An isoleucine on a strand near the target's C-terminus is the landmark of this site, with three side chains of the starting binder gathered around it. Nearby, helices present a hydrophobic patch and a more polar face. The target is a surface antigen domain-containing protein from Roseovarius, possibly just one domain of it, and the binder is a nanobody.

Target sequence: MIHKRNFAHAVAIGVMVFMGAAPASANAILRDLDRSGMVQGDVNIMMRSAASLYSEGRGKVGDEVSWKNPNTRADGVVRIISVEGACVTLAHRFRPKGAEPTRGLRTKRCLMDGIWVLSAP

Starting nanobody: EVQLVESGGGLVQTGDSLRLSCAASGSLDDAELSAWFRQAPGKQRELVARVDFLDKTKYADFAKVRFTISRDTAKQTVYLQMSSLRPEDTAVYYCAVIYGLGLYWGQGTQVTVSS

Co-folded model of the target and the binder:
């Protein structure tokens, strides 16, 4: 049960999905965020804000928080859209550099061994 | 990429105190969570303590009274202060940090408590 690897994996890879779908992993999500114009500081703020919704174990569907990075003007909102067992699914909407178009991302976090870790969607 | 290096383990006697350190190569100010885990021989790894970026802490029941987690963000170091050590605290102790989307682990430091 001990895992010292990157969180990885998953992602339905159907016939068409094999052509470009990547497993849902931290690296794949970071690459997508970088291509959207988000920088590491933006991602750190976004993910810490998301953690405020679920890390105490009392998160509910519809709970949300907004965030801003004053250095880059990036901003966004994160909302819990599902709670199933020891897992939450979060919907992120964000604007790199504070500008349109607003982008979207979903992430899933599961409680494993007392900490909330990224899971495959 | 964050690297974590634990230190401060060793052989001690029942009742002694010991402070473990975890030096991080990245900024702990940017970390979502810092934590200590332990694994005794033949047992599953278990959470000892965690501290988030708002300095809110949580402890396993066995650690609540005797152990304290803290951070020094100027030194990029996470600490576990252990007191009143018992033979059952014998384990490899691991530092863990969540940074961005990644979970990073140190190599572990052995703590052995003799009766």

Every structure and binding outcome here is a computer prediction, and none comes from an experiment. Residues are numbered sequentially along each chain, without an antibody numbering scheme. All swaps are in the nanobody, and each is made on the best design so far.

## Mutant 1: Y99F

The binder's Tyr99, in the CDR3 loop, only grazes the target's Gln40 and Asn44. Y99F removes its hydroxyl. The modelled interaction stays about the same. The pose shifts, but Phe99 keeps both light contacts, suggesting that the hydroxyl contributes little.

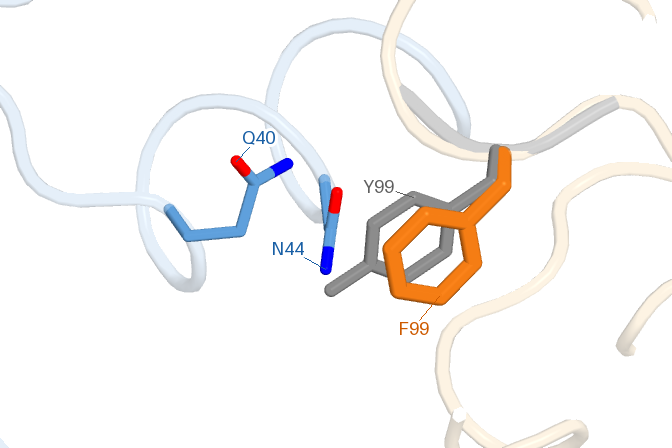
Y99F beside target Gln40 and Asn44, with the old binder laid onto the new pose; the old side chain is gray, the new one orange and target residues blue. These views use one predicted model apiece and draw its polar contacts as dashes; the text follows the consensus of the predictions, so the two can differ.

## Mutant 2: L103W

Leu103 in CDR3 rests against that landmark isoleucine, the target's Ile115. L103W substitutes a large double ring. The modelled interaction gets much weaker, and the nanobody can no longer be placed reliably. Tryptophan may be too bulky here.

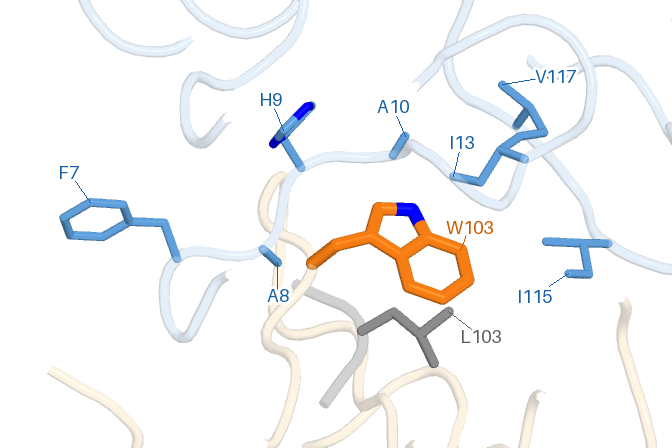
L103W with target residues including Phe7, Ile115 and Val117.

## Mutant 3: L103F

L103F offers target Ile115 a single aromatic ring in place of the same leucine. The result is a far weaker modelled interaction, with no dependable pose. Hydrophobicity alone seems insufficient, and a flat ring may fit poorly where a branched chain sits.

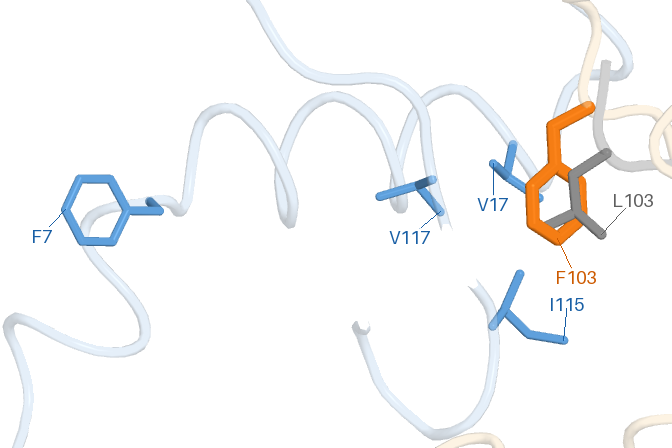
L103F with target Phe7, Val17, Ile115 and Val117.

## Mutant 4: L103P

L103P exchanges the leucine lying against target Ile115 for proline. The modelled interaction weakens sharply, leaving the pose uncertain. Proline has less reach and restricts the backbone, either of which could disturb the loop's fit.

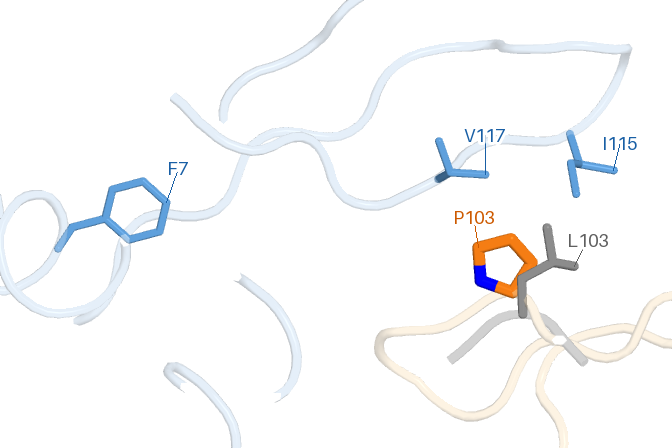
L103P with target Phe7, Ile115 and Val117.

## Mutant 5: G100F

Gly100 in CDR3 lightly touches the target's Gln40, Asn44, Met47 and Arg109. G100F adds a large side chain where there is none. This makes the modelled interaction much weaker, and no trustworthy pose emerges. The loop probably runs too close to the target to accommodate a ring.

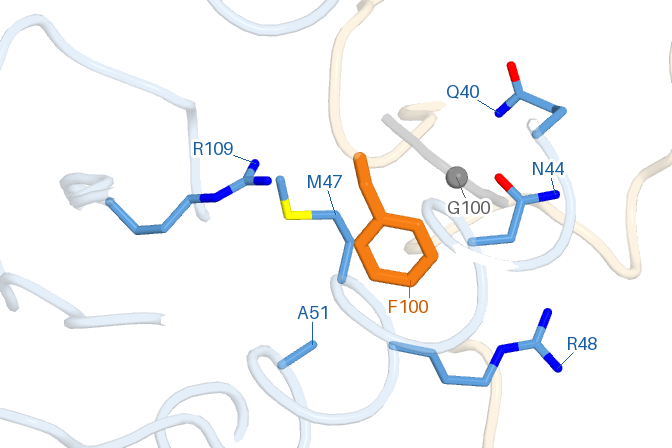
G100F among target residues including Gln40, Asn44, Met47 and Arg109.

## Mutant 6: D30R

Asp30 in CDR1 brushes the target's Asn44 and Arg48. D30R lengthens the side chain and reverses its charge. The modelled interaction becomes far weaker, with the binder's placement unresolved. A long, positive residue may both crowd and repel target Arg48.

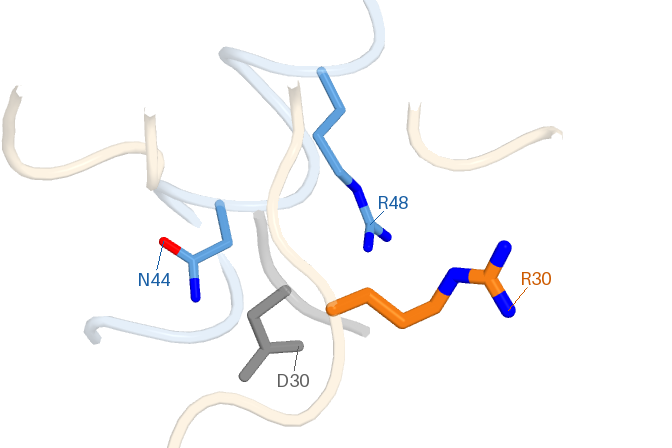
D30R laid onto the earlier design's pose, beside target Asn44 and Arg48.

## Mutant 7: D29Y

Asp29 in CDR1 hydrogen-bonds through its backbone to target Arg48. D29Y trades the acid for an aromatic ring. The strength of the modelled interaction hardly changes. Tyr29 keeps the bond despite a shift in pose, and a contact made by the backbone plausibly explains this tolerance.

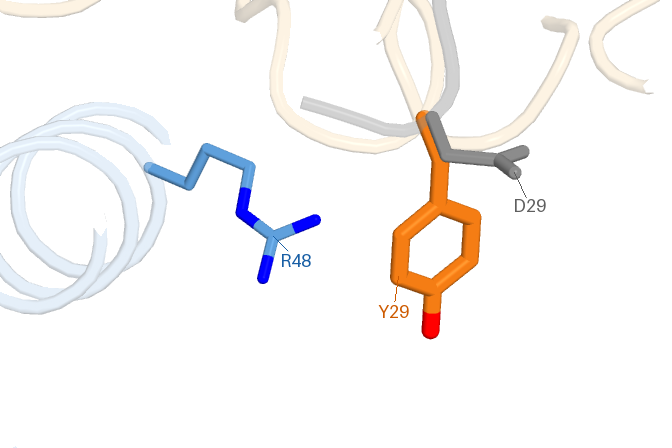
D29Y beside target Arg48.

## Mutant 8: R50H

Arg50 in CDR2 makes glancing contact with the target's Ser55, Gly114 and Ile115. R50H introduces a shorter, mostly neutral ring. The modelled interaction holds roughly steady. In a shifted pose, His50 still skims target Gly114 and Ile115, so the positive charge appears dispensable in this design.

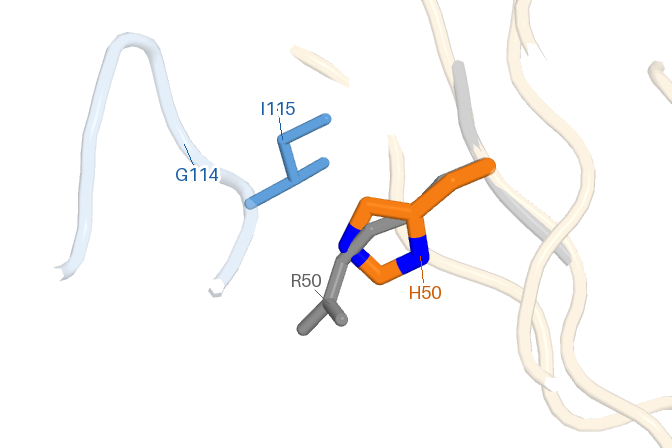
R50H near target Gly114 and Ile115, with the old binder laid onto the new pose.

## Mutant 9: R50T

R50T puts a small, polar threonine where that arginine just reaches target Ser55, Gly114 and Ile115. Again the modelled interaction is about as strong as before. The pose moves and Thr50 retains only a faint contact with target Ile115, which suggests the others add little.

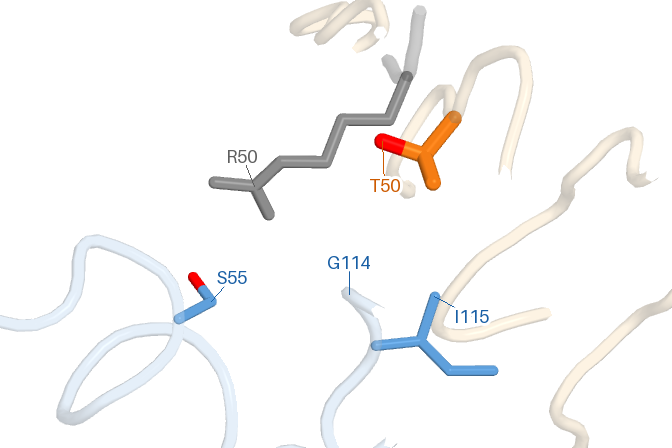
R50T near target Ser55, Gly114 and Ile115.

## Mutant 10: L103H

L103H replaces the leucine packed against target Ile115 with a polar ring. A much weaker modelled interaction follows, without a reliable pose. Since tryptophan, phenylalanine, proline and histidine all fare alike, the position seems to favor leucine's branched aliphatic shape.

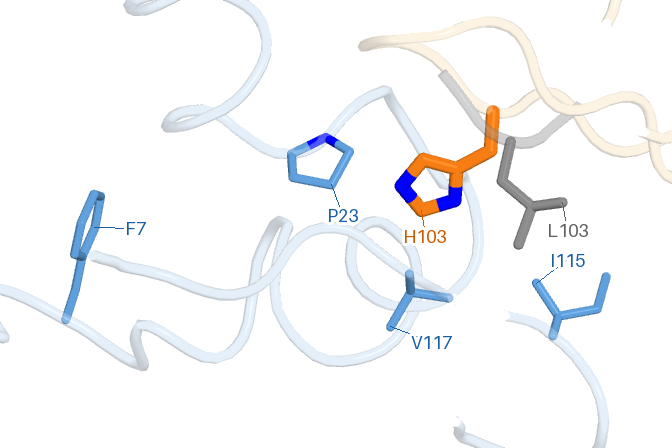
L103H with target Phe7, Pro23, Ile115 and Val117.

## Mutant 11: E32D

Glu32 in CDR1 lies against target Ala51 and forms a salt bridge with target Arg109. E32D keeps the charge on a chain one carbon shorter. The modelled interaction gets weaker, and the pose becomes doubtful. Aspartate may lack the reach to make glutamate's contacts.

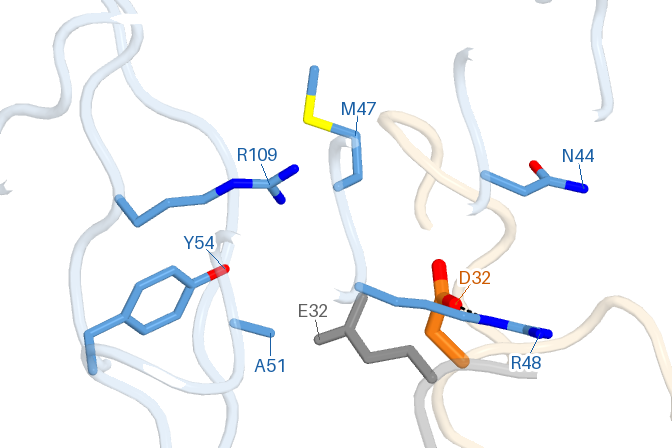
E32D with target residues including Ala51 and Arg109.

## Mutant 12: Y99E

Y99E places a flexible acid where the CDR3 tyrosine grazes target Gln40 and Asn44. The modelled interaction gets stronger, making this the best design so far, and Y99E is carried forward.

Glu99 itself only brushes target Asn44, but the pose shifts and the binder's Asp30 gains a backbone hydrogen bond to target Arg48. The benefit may therefore be indirect: an acid could let the loops settle against this polar, arginine-bearing face better than tyrosine or phenylalanine does.

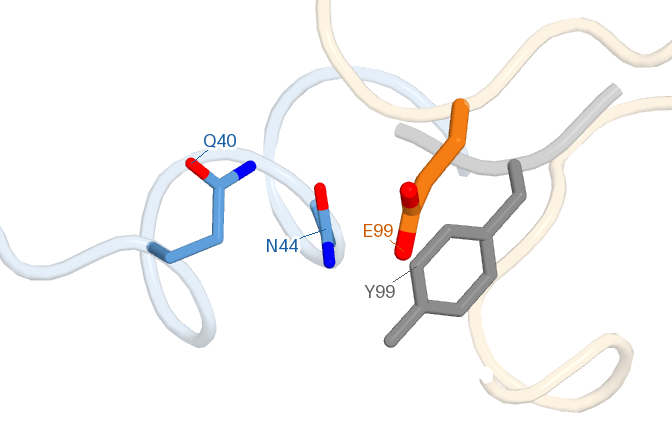
Y99E beside target Gln40 and Asn44.

## Mutant 13: L101D

Leu101 in CDR3 nestles among the target's Ile29, Leu30, Met47 and Leu118. L101D puts a charge there. The modelled interaction is greatly weakened, and no credible pose remains. The likely cost is taking a carboxylate out of water and into a hydrophobic patch, while also losing leucine's packing.

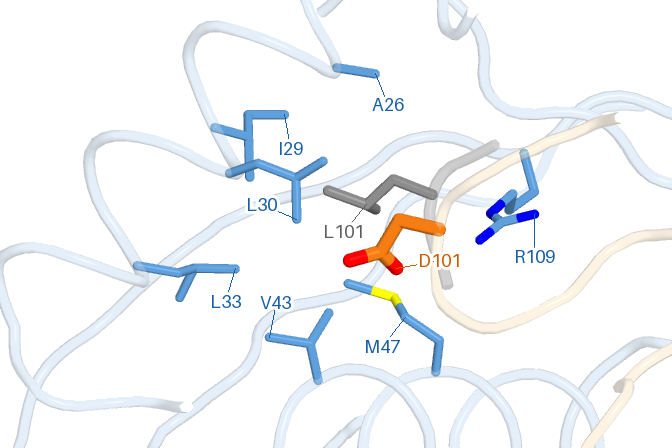
L101D laid onto the earlier design's pose, with target residues including Ile29, Leu30 and Met47.

## Mutant 14: G100V

In the best design so far, the binder's Gly100 makes backbone hydrogen bonds to target Asn44 and Arg109. G100V adds a compact, branched side chain. The modelled interaction turns far weaker, with the docking uncertain. Like phenylalanine, valine may prevent the close approach or backbone shape that glycine allows.

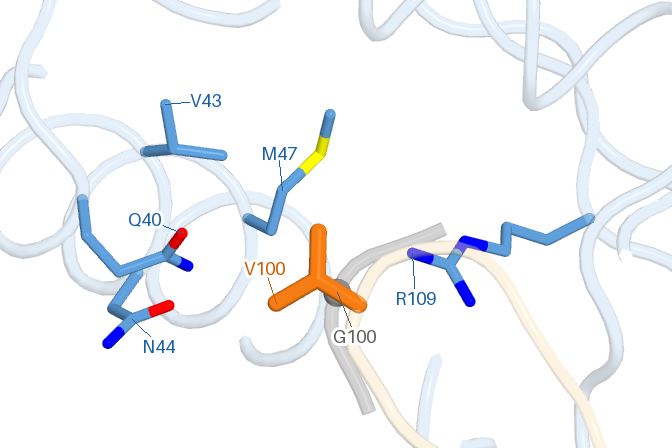
G100V with target residues including Asn44, Met47 and Arg109.

## Mutant 15: S34I

Ser34 in CDR1 has no consistent contact with the target. S34I makes it larger and hydrophobic. The modelled interaction strengthens, so S34I joins Y99E in the best design so far. Ile34 has no consistent target contact either, and the contacts do not explain the gain. It might support the loops from within the nanobody.

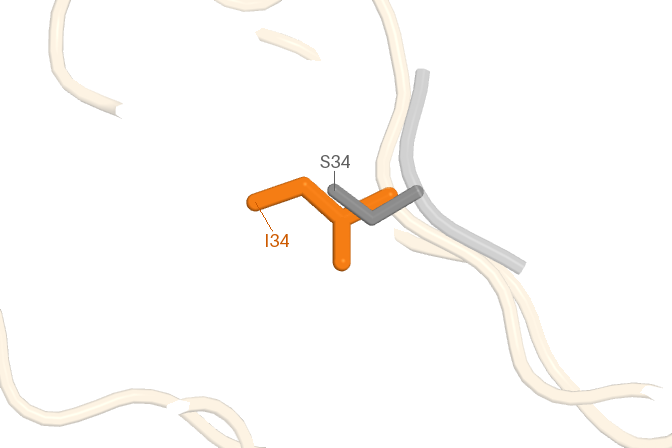
S34I, with no target residue close enough to be drawn.

## Mutant 16: L101F

L101F swaps the leucine seated among target Ile29, Leu30, Met47 and Leu118 for a larger hydrophobic residue. The modelled interaction comes out much weaker, and the binder has no well-defined placement. Taken with the aspartate result, this suggests that the patch selects for shape as well as hydrophobicity.

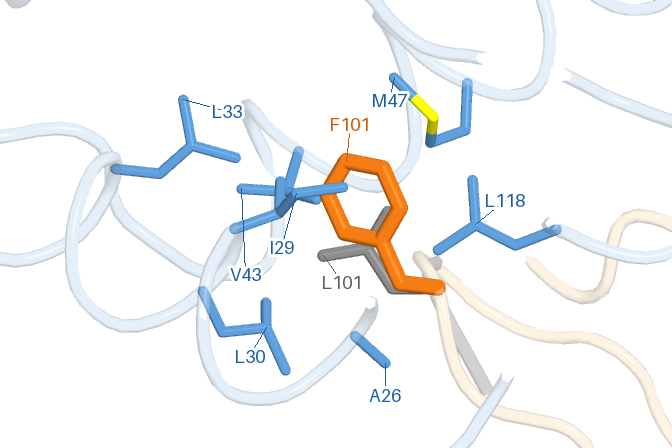
L101F with target residues including Ile29, Leu30, Met47 and Leu118.

## Mutant 17: I98V

Ile98 in CDR3 lightly contacts the target's Arg109, Ile115 and Trp116. I98V trims away one carbon. The modelled interaction gets far weaker. Val98 still grazes target Arg109 and Ile115 but no longer reaches Trp116. So small a change in contacts hardly explains the loss, though the extra carbon may help brace CDR3.

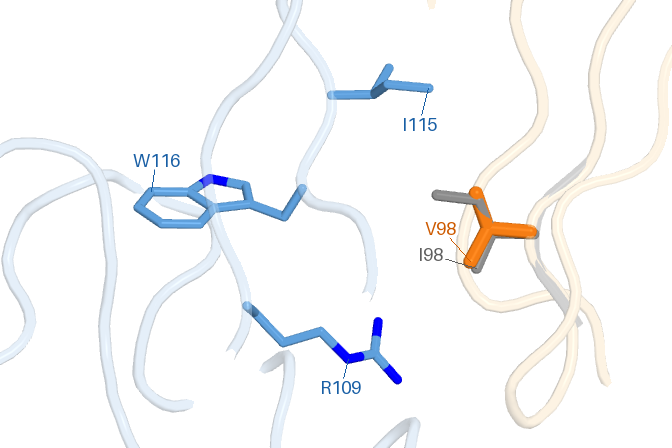
I98V beside target Arg109, Ile115 and Trp116.

## Mutant 18: D30G

The binder's Asp30 now packs against and hydrogen-bonds to target Asn44, and forms a salt bridge with target Arg48. D30G removes the side chain. The modelled interaction grows stronger, and the swap is kept.

Gly30 only skims those two residues, but other binder positions gain contacts. The backbone of Ala31 hydrogen-bonds to target Arg48, Arg50 hydrogen-bonds to the backbone of target Gly114, and Ile98 packs against target Ile115. In contrast to bulky arginine, glycine may let CDR1 settle so that the wider interface fits better, repaying the lost salt bridge.

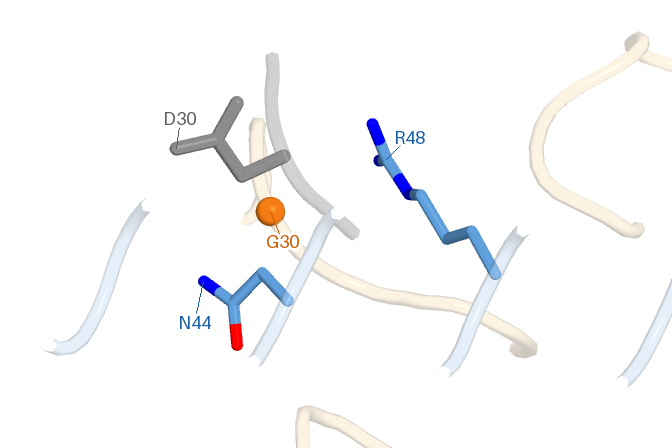
D30G beside target Asn44 and Arg48.

## The resulting design

The best design overall combines D30G, S34I and Y99E. Its modelled interaction is far stronger than that of the starting nanobody, although the interface is predicted with only moderate confidence.

Final nanobody: EVQLVESGGGLVQTGDSLRLSCAASGSLDGAELIAWFRQAPGKQRELVARVDFLDKTKYADFAKVRFTISRDTAKQTVYLQMSSLRPEDTAVYYCAVIEGLGLYWGQGTQVTVSS

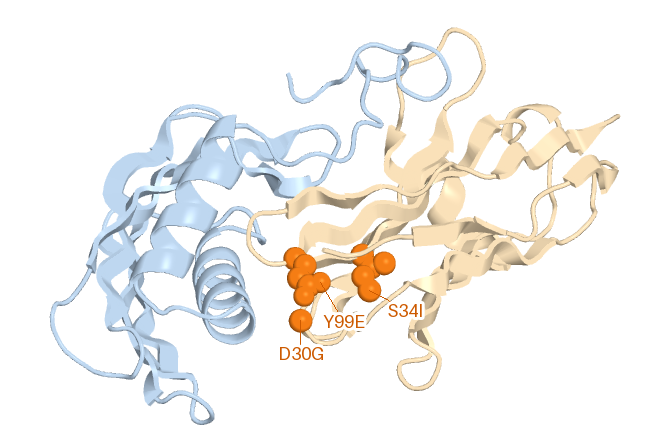
The whole final complex, with the target pale blue, the binder pale orange and the side chains that differ from the start as orange spheres.

## What this target wants

The predictions favor a closely fitted CDR3. It places Leu101 in the target's patch of Ile29, Leu30, Met47 and Leu118, and Ile98 against target Ile115. Glycine suits binder position 100, whose backbone bonds to target Asn44 and Arg109, and glutamate suits 99, where it ends up hydrogen-bonded to target Asn44. Leucine is preferred at binder position 103 in the starting design, though its packing is not among the final contacts.

Around this core, the binder's Leu33 and Phe37 cover target Ile115, Phe53 lies against target Arg48, and Lys56 pairs with target Glu56, all untested by swaps. CDR1 holds target Arg48 through its backbone, and the predictions favor glycine at 30, glutamate over aspartate at 32, and isoleucine at 34. Binder positions 29 and 50 tolerate the swaps tried on the starting design.

In the binder, the predictions argue against rings at 103, an acid or aromatic ring at 101, a side chain at 100, a shorter residue at 98, and a long positive residue at 30.